An arginine in a loop, followed directly by two prolines, marks the site on the Rhodobacterales bleomycin resistance protein that this antibody Fv is designed to recognize. The site also includes hydrophobic strand residues and a second arginine near a pair of aspartates.

Target sequence: MPELLQLTPFVLCSSLQKQIDFYCDRLGFTCDFRQDNYAFLSRGKVAIRLLECPPRDDGRALGDDQSFYIDVAGIDDLYETLKAGLADLPEGRVRPPFNQPYQQREFHVLDEDGALVFFGEDIRPRL

Starting Fv: VH: QVQLQQSGPRLVRPSQTLSLTCAISGDGSLLSEFGWSWIRQSPSRGLEWLGRTAYNIFWKNDYAVSVKSRITVNPDTSRNQFTLQLNSVTPEDTALYYCARSYLLEFYFDIWGQGTLVTVSS VL: QSALTQPASVSGSPGQSITISCTGTSSDFGDDFYFSWYQQHPDKAPKVLLYEDDKLASGVSSRFSGSKSGNTASLTISGLQAEDQADYHCSSQIYDSQWVFGGGTKLTVL

Folding the sequences together gives this model.
């Protein structure tokens, strides 16, 4: 019986090594495979595929048109674990934890090419 | 060094549309890399945030509840500027209007325009 | 939504420390308040001093410091100088991408 196993988006980057370092060192991913302009990174149940590519013709950052949402259990504990590493990033790269009106607690990070990474946890009560 | 230069009329009649422009100059300040807001100041209301446009995948606009039905903020990437339109103005809209920059994810305004005093009267 | 409340005025003598408070009310969704502070001299645009409660903006003197307890943020100016005479505004982003400002505090250096 054929089966879909997971979704692993491509994330464009201008420097493969810088982006590997960001996701691994700042966000706790593991680089499982790297070859040429490509890398496969994972953490827990999530994974992404980094693809190094040329700069845009319009001069905008590669990540301006890239975004994805990572669902989290224990989001405040996760942020506290990452906080020291995130503090080393340039100004404007991190929005600390806050509650959204759509019942998600989130924090946000811009990757090395400006892609907006959402981390979110459902805060509706469970019985 | 990035500078925000405001322009637009200083006198607007009641019921008309207030229109202001903020032009961005200086190295390395693309519209799509920051958030862009309009903020006004009056003696009775102090500083009042009106709205913001920012880019991620698309231009998203957020507006203060008090003006949401009357306001539009538009980016113009070709001229590296953004605009404010405030419809159906009344004398209560008389204020000193500022444009301001923020980082996409940070909650403060690091660069401000020089301010434009707009008077709404007959 | 609730406005941020600041005292209308404060005063101090050169060399003293002064503190300006900014209090928000809680929202329906239990929001975390992250405060920023602005200095405004007469006929000038505001200039950011602090963000995220206690982080000093680039190029701002370390005589300015910030803290937060519950829904109340505090701006402290140590070693008060004549040029510190200005209006001071607090601000916070609240849920649903709304920004609010306090009413402002006029600081007089005696």
């Amino acid at each position: 019986m054929p089966e879909l196993l997971q979704l692993t988006p491509f994330v464009l980057c201008s420097s493969l090594q810088k982006q590997i370092d960001f996701y691994c060192d700042r966000l706790g991913f593991t680089c499982d495979f790297r070859q040429d302009n490509y890398a496969f990174l994972s953490r827990g149940k999530v994974a992404i595929r980094l693809l190094e590519c040329p700069p845009r013709d319009d001069g905008r950052a590669l990540g301006d048109d890239q975004s994805f949402y990572i669902d989290v259990a224990g989001i405040d504990d996760l942020y506290e674990t990452l906080k020291a590493g995130l503090a080393d990033l340039p100004e404007g790269r991190v929005r600390p934890p806050f509650n959204q009106p759509y019942q998600q607690r989130e924090f946000h990070v811009l990757d090395e090419d400006g892609a907006l990474v959402f981390f979110g946890e459902d805060i509706r009560p469970r019985l | 060094q990035v500078q925000l230069q405001q322009s637009g009329p200083r006198l607007v009649r009641p019921s008309q549309t207030l229109s202001l422009t903020c032009a961005i100059s200086g190295d390395g300040s693309l519209l799509s890399e920051f958030g862009w807001s309009w903020i006004r100041q009056s003696p009775s209301r102090g500083l009042e945030w009106l709205g913001r446009t920012a880019y991620n995948i698309f231009w998203k606009n957020d507006y203060a509840v008090s003006v949401k039905s009357r306001i539009t903020v538009n980016p113009d990437t070709s001229r590296n500027q953004f605009t404010l339109q405030l419809n159906s103005v009344t004398p209560e809209d008389t204020a000193l209007y500022y444009c301001a920059r923020s980082y996409l994810l940070e909650f403060y305004f690091d660069i401000w325009g020089q301010g434009t005093l707009v008077t709404v009267s007959s | 939504q609730s406005a941020l409340t600041q005292p209308a005025s404060v005063s101090g003598s050169p060399g003293q420390s002064i503190t300006i408070s900014c209090t928000g009310t809680s929202s329906d969704f239990g929001d975390d308040f992250y405060f920023s502070w602005y200095q405004q001299h007469p006929d000038k645009a505001p200039k950011v001093l602090l963000y995220e409660d206690d982080k000093l903006a680039s190029g701002v003197s370390s005589r300015f410091s910030g803290s937060k307890s519950g829904n109340t943020a505090s701006l402290t100016i140590s070693g008060l100088q004549a040029e510190d005479q200005a209006d001071y505004h607090c601000s916070s982003q609240i849920y649903d991408s709304q920004w609010v400002f306090g009413g402002g505090t006029k600081l007089t250096v005696l």

All structures and changes in binding are computational predictions, and none has been checked by experiment. The prefixes H: and L: mark the binder's heavy and light chains, and target residues carry no prefix. Numbering is sequential along each chain.

The first variant examines H:S32H in CDR-H1, and predicted binding is enhanced. The serine only grazes R60 and D64, whereas the histidine lies against R60 and forms a hydrogen bond with it. The longer reach and flat ring probably give the arginine a better partner. This variant becomes the reference, the design on which the next substitution is made.

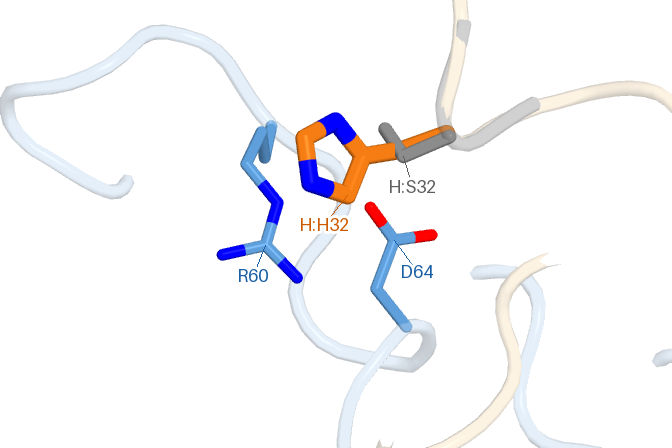
H:S32H beside R60 and D64, with the old side chain in gray, the new one in orange and target residues in blue. The close-ups each come from a single predicted structure, whose polar contacts are dashed; a bond that most other predictions lack is treated as absent in the text.

One would expect the H:D110N variant, altered in CDR-H3, to bind more tightly than the reference. Neither side chain makes lasting contact with the target, but L:D96 gains a salt bridge to R95. Any benefit of removing the negative charge therefore appears indirect. The substitution is carried forward.

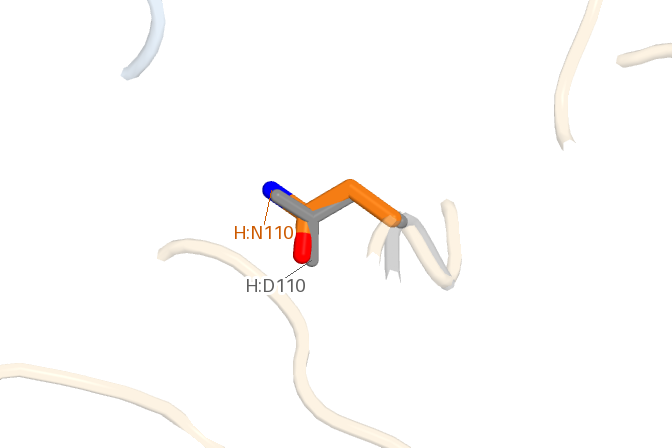
H:D110N, with no target residue close enough to be drawn.

H:N56K in CDR-H2 has essentially no effect on predicted binding. Lysine keeps the contact with L116 and adds hydrogen bonds to the backbone of G63 and G114, while H:I57 gains contact with Q66. The cost of stripping water from a charged group may offset these additions. The reference is unchanged.

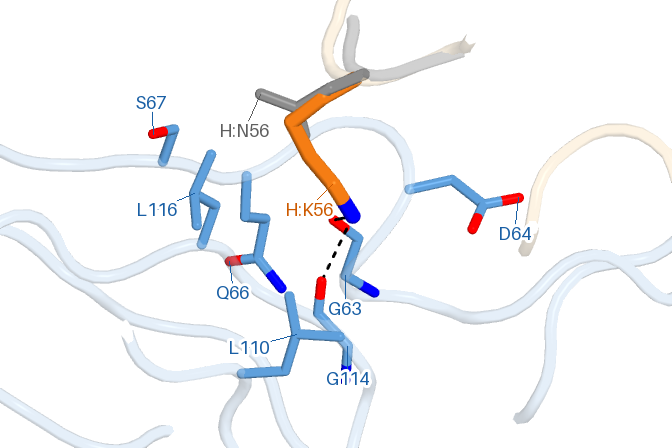
H:N56K among target residues including G63, Q66, G114 and L116.

With the reversion H:H32S, modelled binding drops. The histidine's packing against R60 gives way to a serine hydrogen bond to D64, and H:L30 now contacts R60. Neither seems to make up for the ring, so the reference keeps histidine.

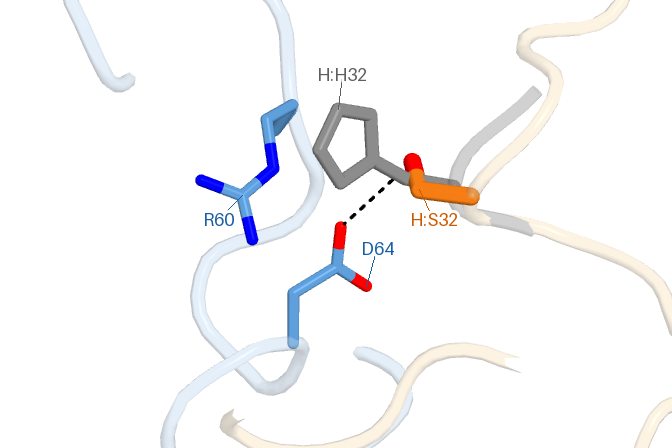
H:H32S beside R60 and D64.

Were the binder to take on H:Y103K in CDR-H3, the predicted result would be weaker binding. Tyrosine rests against both E91 and G92. Lysine retains the G92 contact and hydrogen-bonds to the backbone of E91, but forms no salt bridge. A broad aromatic surface apparently suits this loop better than a flexible cation, and tyrosine stays.

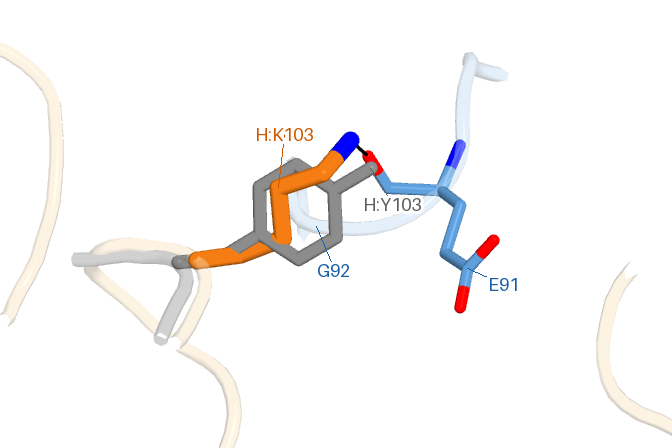
H:Y103K beside E91 and G92.

The binder is next altered by H:F107L in CDR-H3, and its computed grip stays much as it was. Leucine lies against R95 as phenylalanine does, suggesting that this contact needs no aromatic ring. The packing of H:E106 against G92 and a hydrogen bond from L:D32 to N99 disappear without evident cost. The substitution is not adopted.

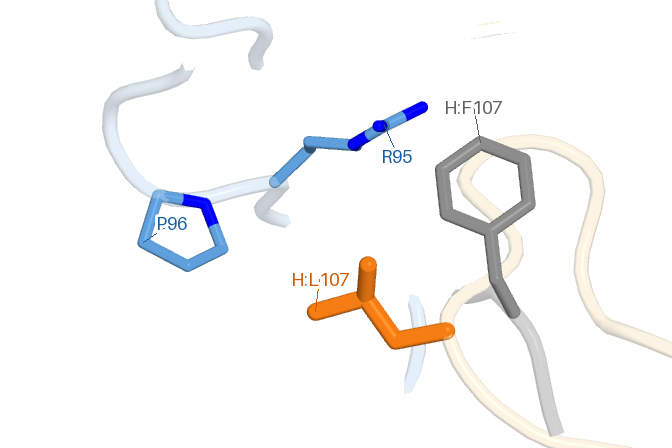
H:F107L beside R95 and P96.

Here H:E106F, also in CDR-H3, is examined, and predicted binding is about the same. Glutamate contacts G92, whereas phenylalanine finds no stable partner. Elsewhere, H:E33 gains a hydrogen bond to the backbone of A61, and the salt bridge between L:D96 and R95 is lost. These changes may balance, or each may matter little. The reference stands.

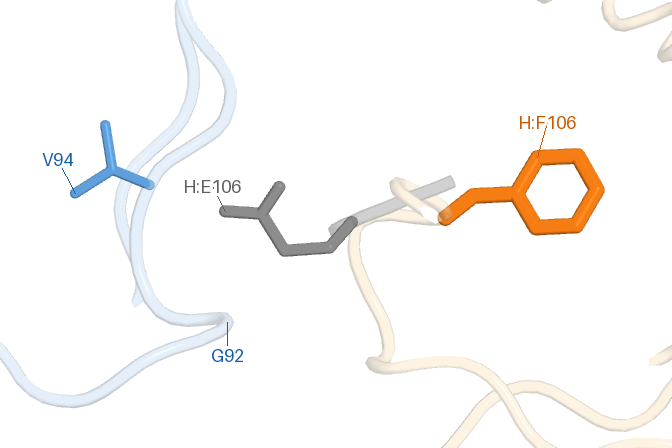
H:E106F beside G92 and V94.

The H:F107T variant is expected to bind more tightly than the reference. Threonine gives up the phenylalanine's contact with R95 and has no persistent target contact of its own. R95 instead gains a hydrogen bond to the backbone of H:L104 and packing from H:L105. In the light chain, L:D96 gains a hydrogen bond to Q100, while those from L:D32 to N99 and from L:Q93 to R95 are lost. Threonine, smaller and more polar than phenylalanine or leucine, may let the arginine settle against the CDR-H3 backbone. This variant becomes the reference.

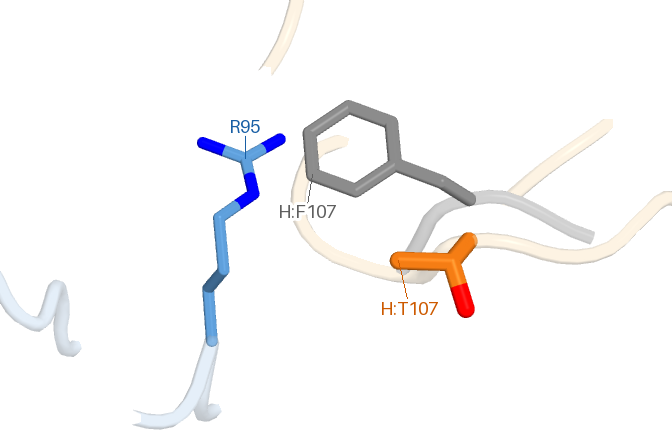
H:F107T beside R95.

H:N56K, repeated on the new reference, again leaves predicted binding about level. Lysine preserves the L116 contact and reaches the backbone of G63 and G114 as before. The added hydrogen bonds bring no clear advantage in either background, and asparagine is retained.

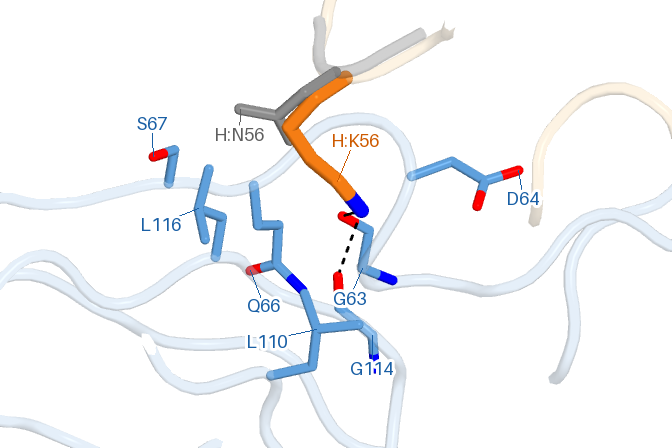
H:N56K with nearby target residues including G63, G114 and L116.

With H:L30G in CDR-H1, modelled binding holds steady. Leucine only brushes G59, and glycine makes no lasting contact, so this side chain probably contributes little to the interface. The reference is unchanged.

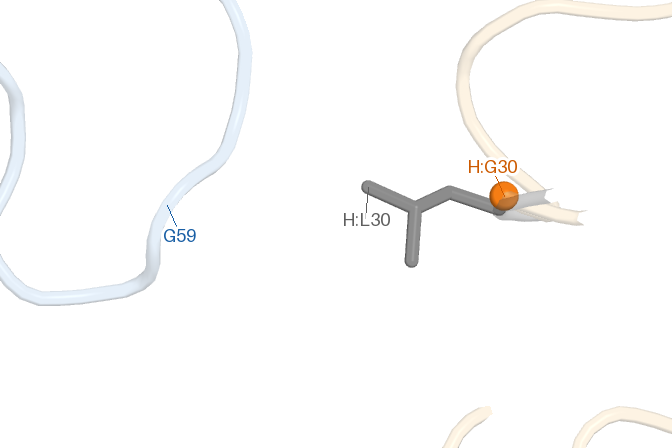
H:L30G beside G59.

Were the binder to take on L:E52L in CDR-L2, no appreciable change in binding would be expected. Both side chains rest against P96. The proline ring seems to accept the aliphatic part of either, regardless of charge. Glutamate stays.

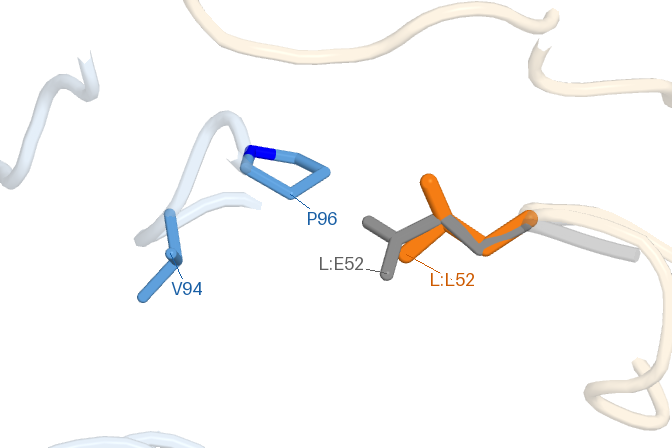
L:E52L beside V94 and P96.

The binder is altered by L:D32T in CDR-L1, and its predicted hold on the target is much the same. The aspartate's salt bridge to R105 is exchanged for packing against F98 and N99 and a hydrogen bond to the N99 backbone. R95 gains hydrogen bonds to L:Q93 and the backbone of L:Y95, but loses its bond to H:L104 and its packing with H:L105. L:Y51 also leaves E91. The two arrangements appear roughly equivalent, and the reference stands.

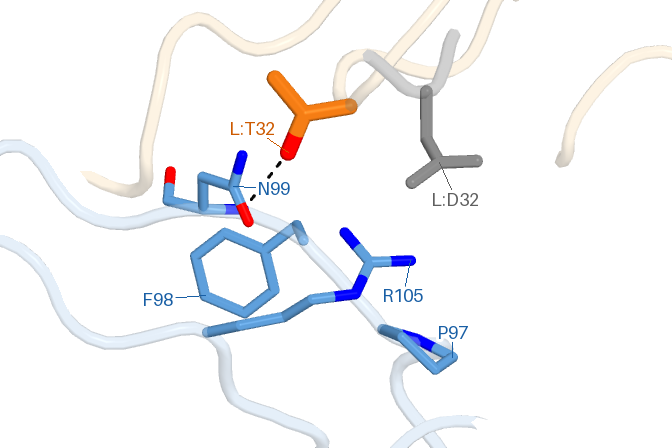
L:D32T beside P97, F98, N99 and R105.

Here H:E33S in CDR-H1 is examined, and predicted binding is diminished. Glutamate sits close to the like-charged D64, and serine makes no stable contact, so the local contacts do not explain the loss. The cause may be indirect: R95 trades the H:L104 backbone bond and H:L105 packing for contacts with H:T107 and L:Q93. A partly similar shift is tolerated with L:D32T, however, which leaves this reading uncertain. Glutamate is kept.

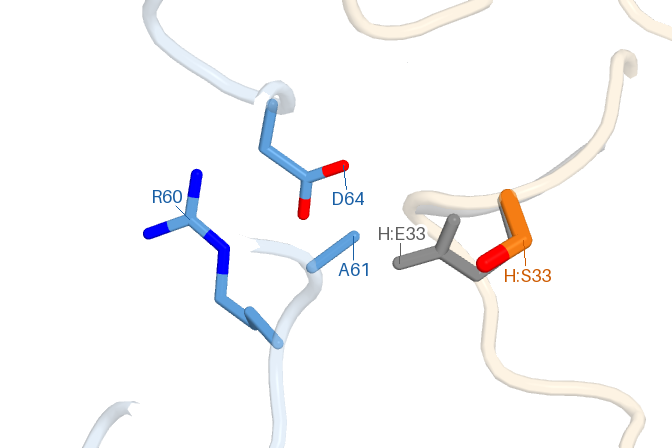
H:E33S beside R60, A61 and D64.

One would expect the L:Y34E variant, altered in CDR-L1, to bind more weakly than the reference. Tyrosine covers P96 and P97 and hydrogen-bonds to the P97 backbone, whereas glutamate only skims R95 and P96. R95 again shifts from H:L104 and H:L105 toward H:T107 and L:Q93, and it also loses the salt bridge with L:D96. Aromatic rings pair well with proline, and a carboxylate is probably a poor replacement. The substitution is not adopted.

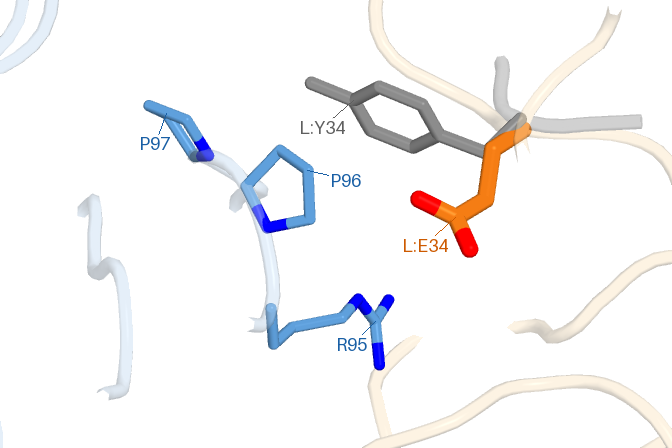
L:Y34E beside R95, P96 and P97.

The best design overall carries H:S32H, H:F107T and H:D110N. It is predicted to bind far better than the starting Fv, and its interface is modelled with confidence.

Final Fv: VH: QVQLQQSGPRLVRPSQTLSLTCAISGDGSLLHEFGWSWIRQSPSRGLEWLGRTAYNIFWKNDYAVSVKSRITVNPDTSRNQFTLQLNSVTPEDTALYYCARSYLLETYFNIWGQGTLVTVSS VL: QSALTQPASVSGSPGQSITISCTGTSSDFGDDFYFSWYQQHPDKAPKVLLYEDDKLASGVSSRFSGSKSGNTASLTISGLQAEDQADYHCSSQIYDSQWVFGGGTKLTVL

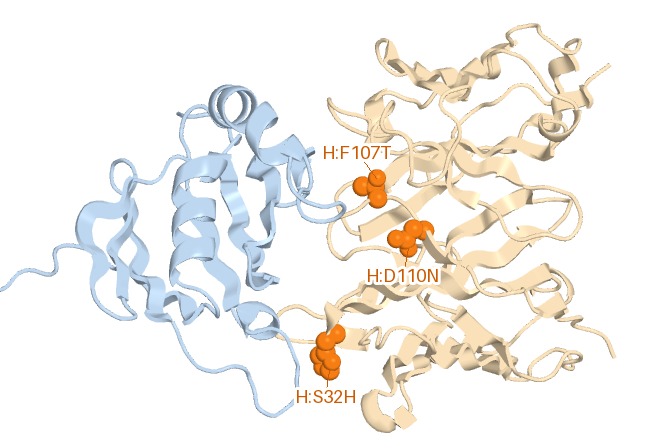
The final complex, with the target in pale blue, the binder in pale orange and the side chains that differ from the start as orange spheres.

The predictions favor a binder that meets R95 with the backbone of H:L104 and H:L105 and an acidic side chain at L:96. A small polar residue is preferred at H:107, and neutral asparagine over aspartate at H:110. Rings are favored at H:32 against R60, at H:103 against E91 and G92, and at L:34 against P96 and P97. Other modelled anchors, not tested by substitution, are H:L105 on the patch formed by V94, H108, V109, L110 and L116, and H:Y55 and H:I57 around D64 and D65.

The predictions argue against lysine at H:103, glutamate at L:34, serine at H:32 and bulky hydrophobic residues at H:107. They also favor glutamate over serine at H:33, despite its acidic neighbor on the target. Positions H:30, H:56, H:106, L:32 and L:52 tolerate the substitutions examined, but show no clear predicted gain from them.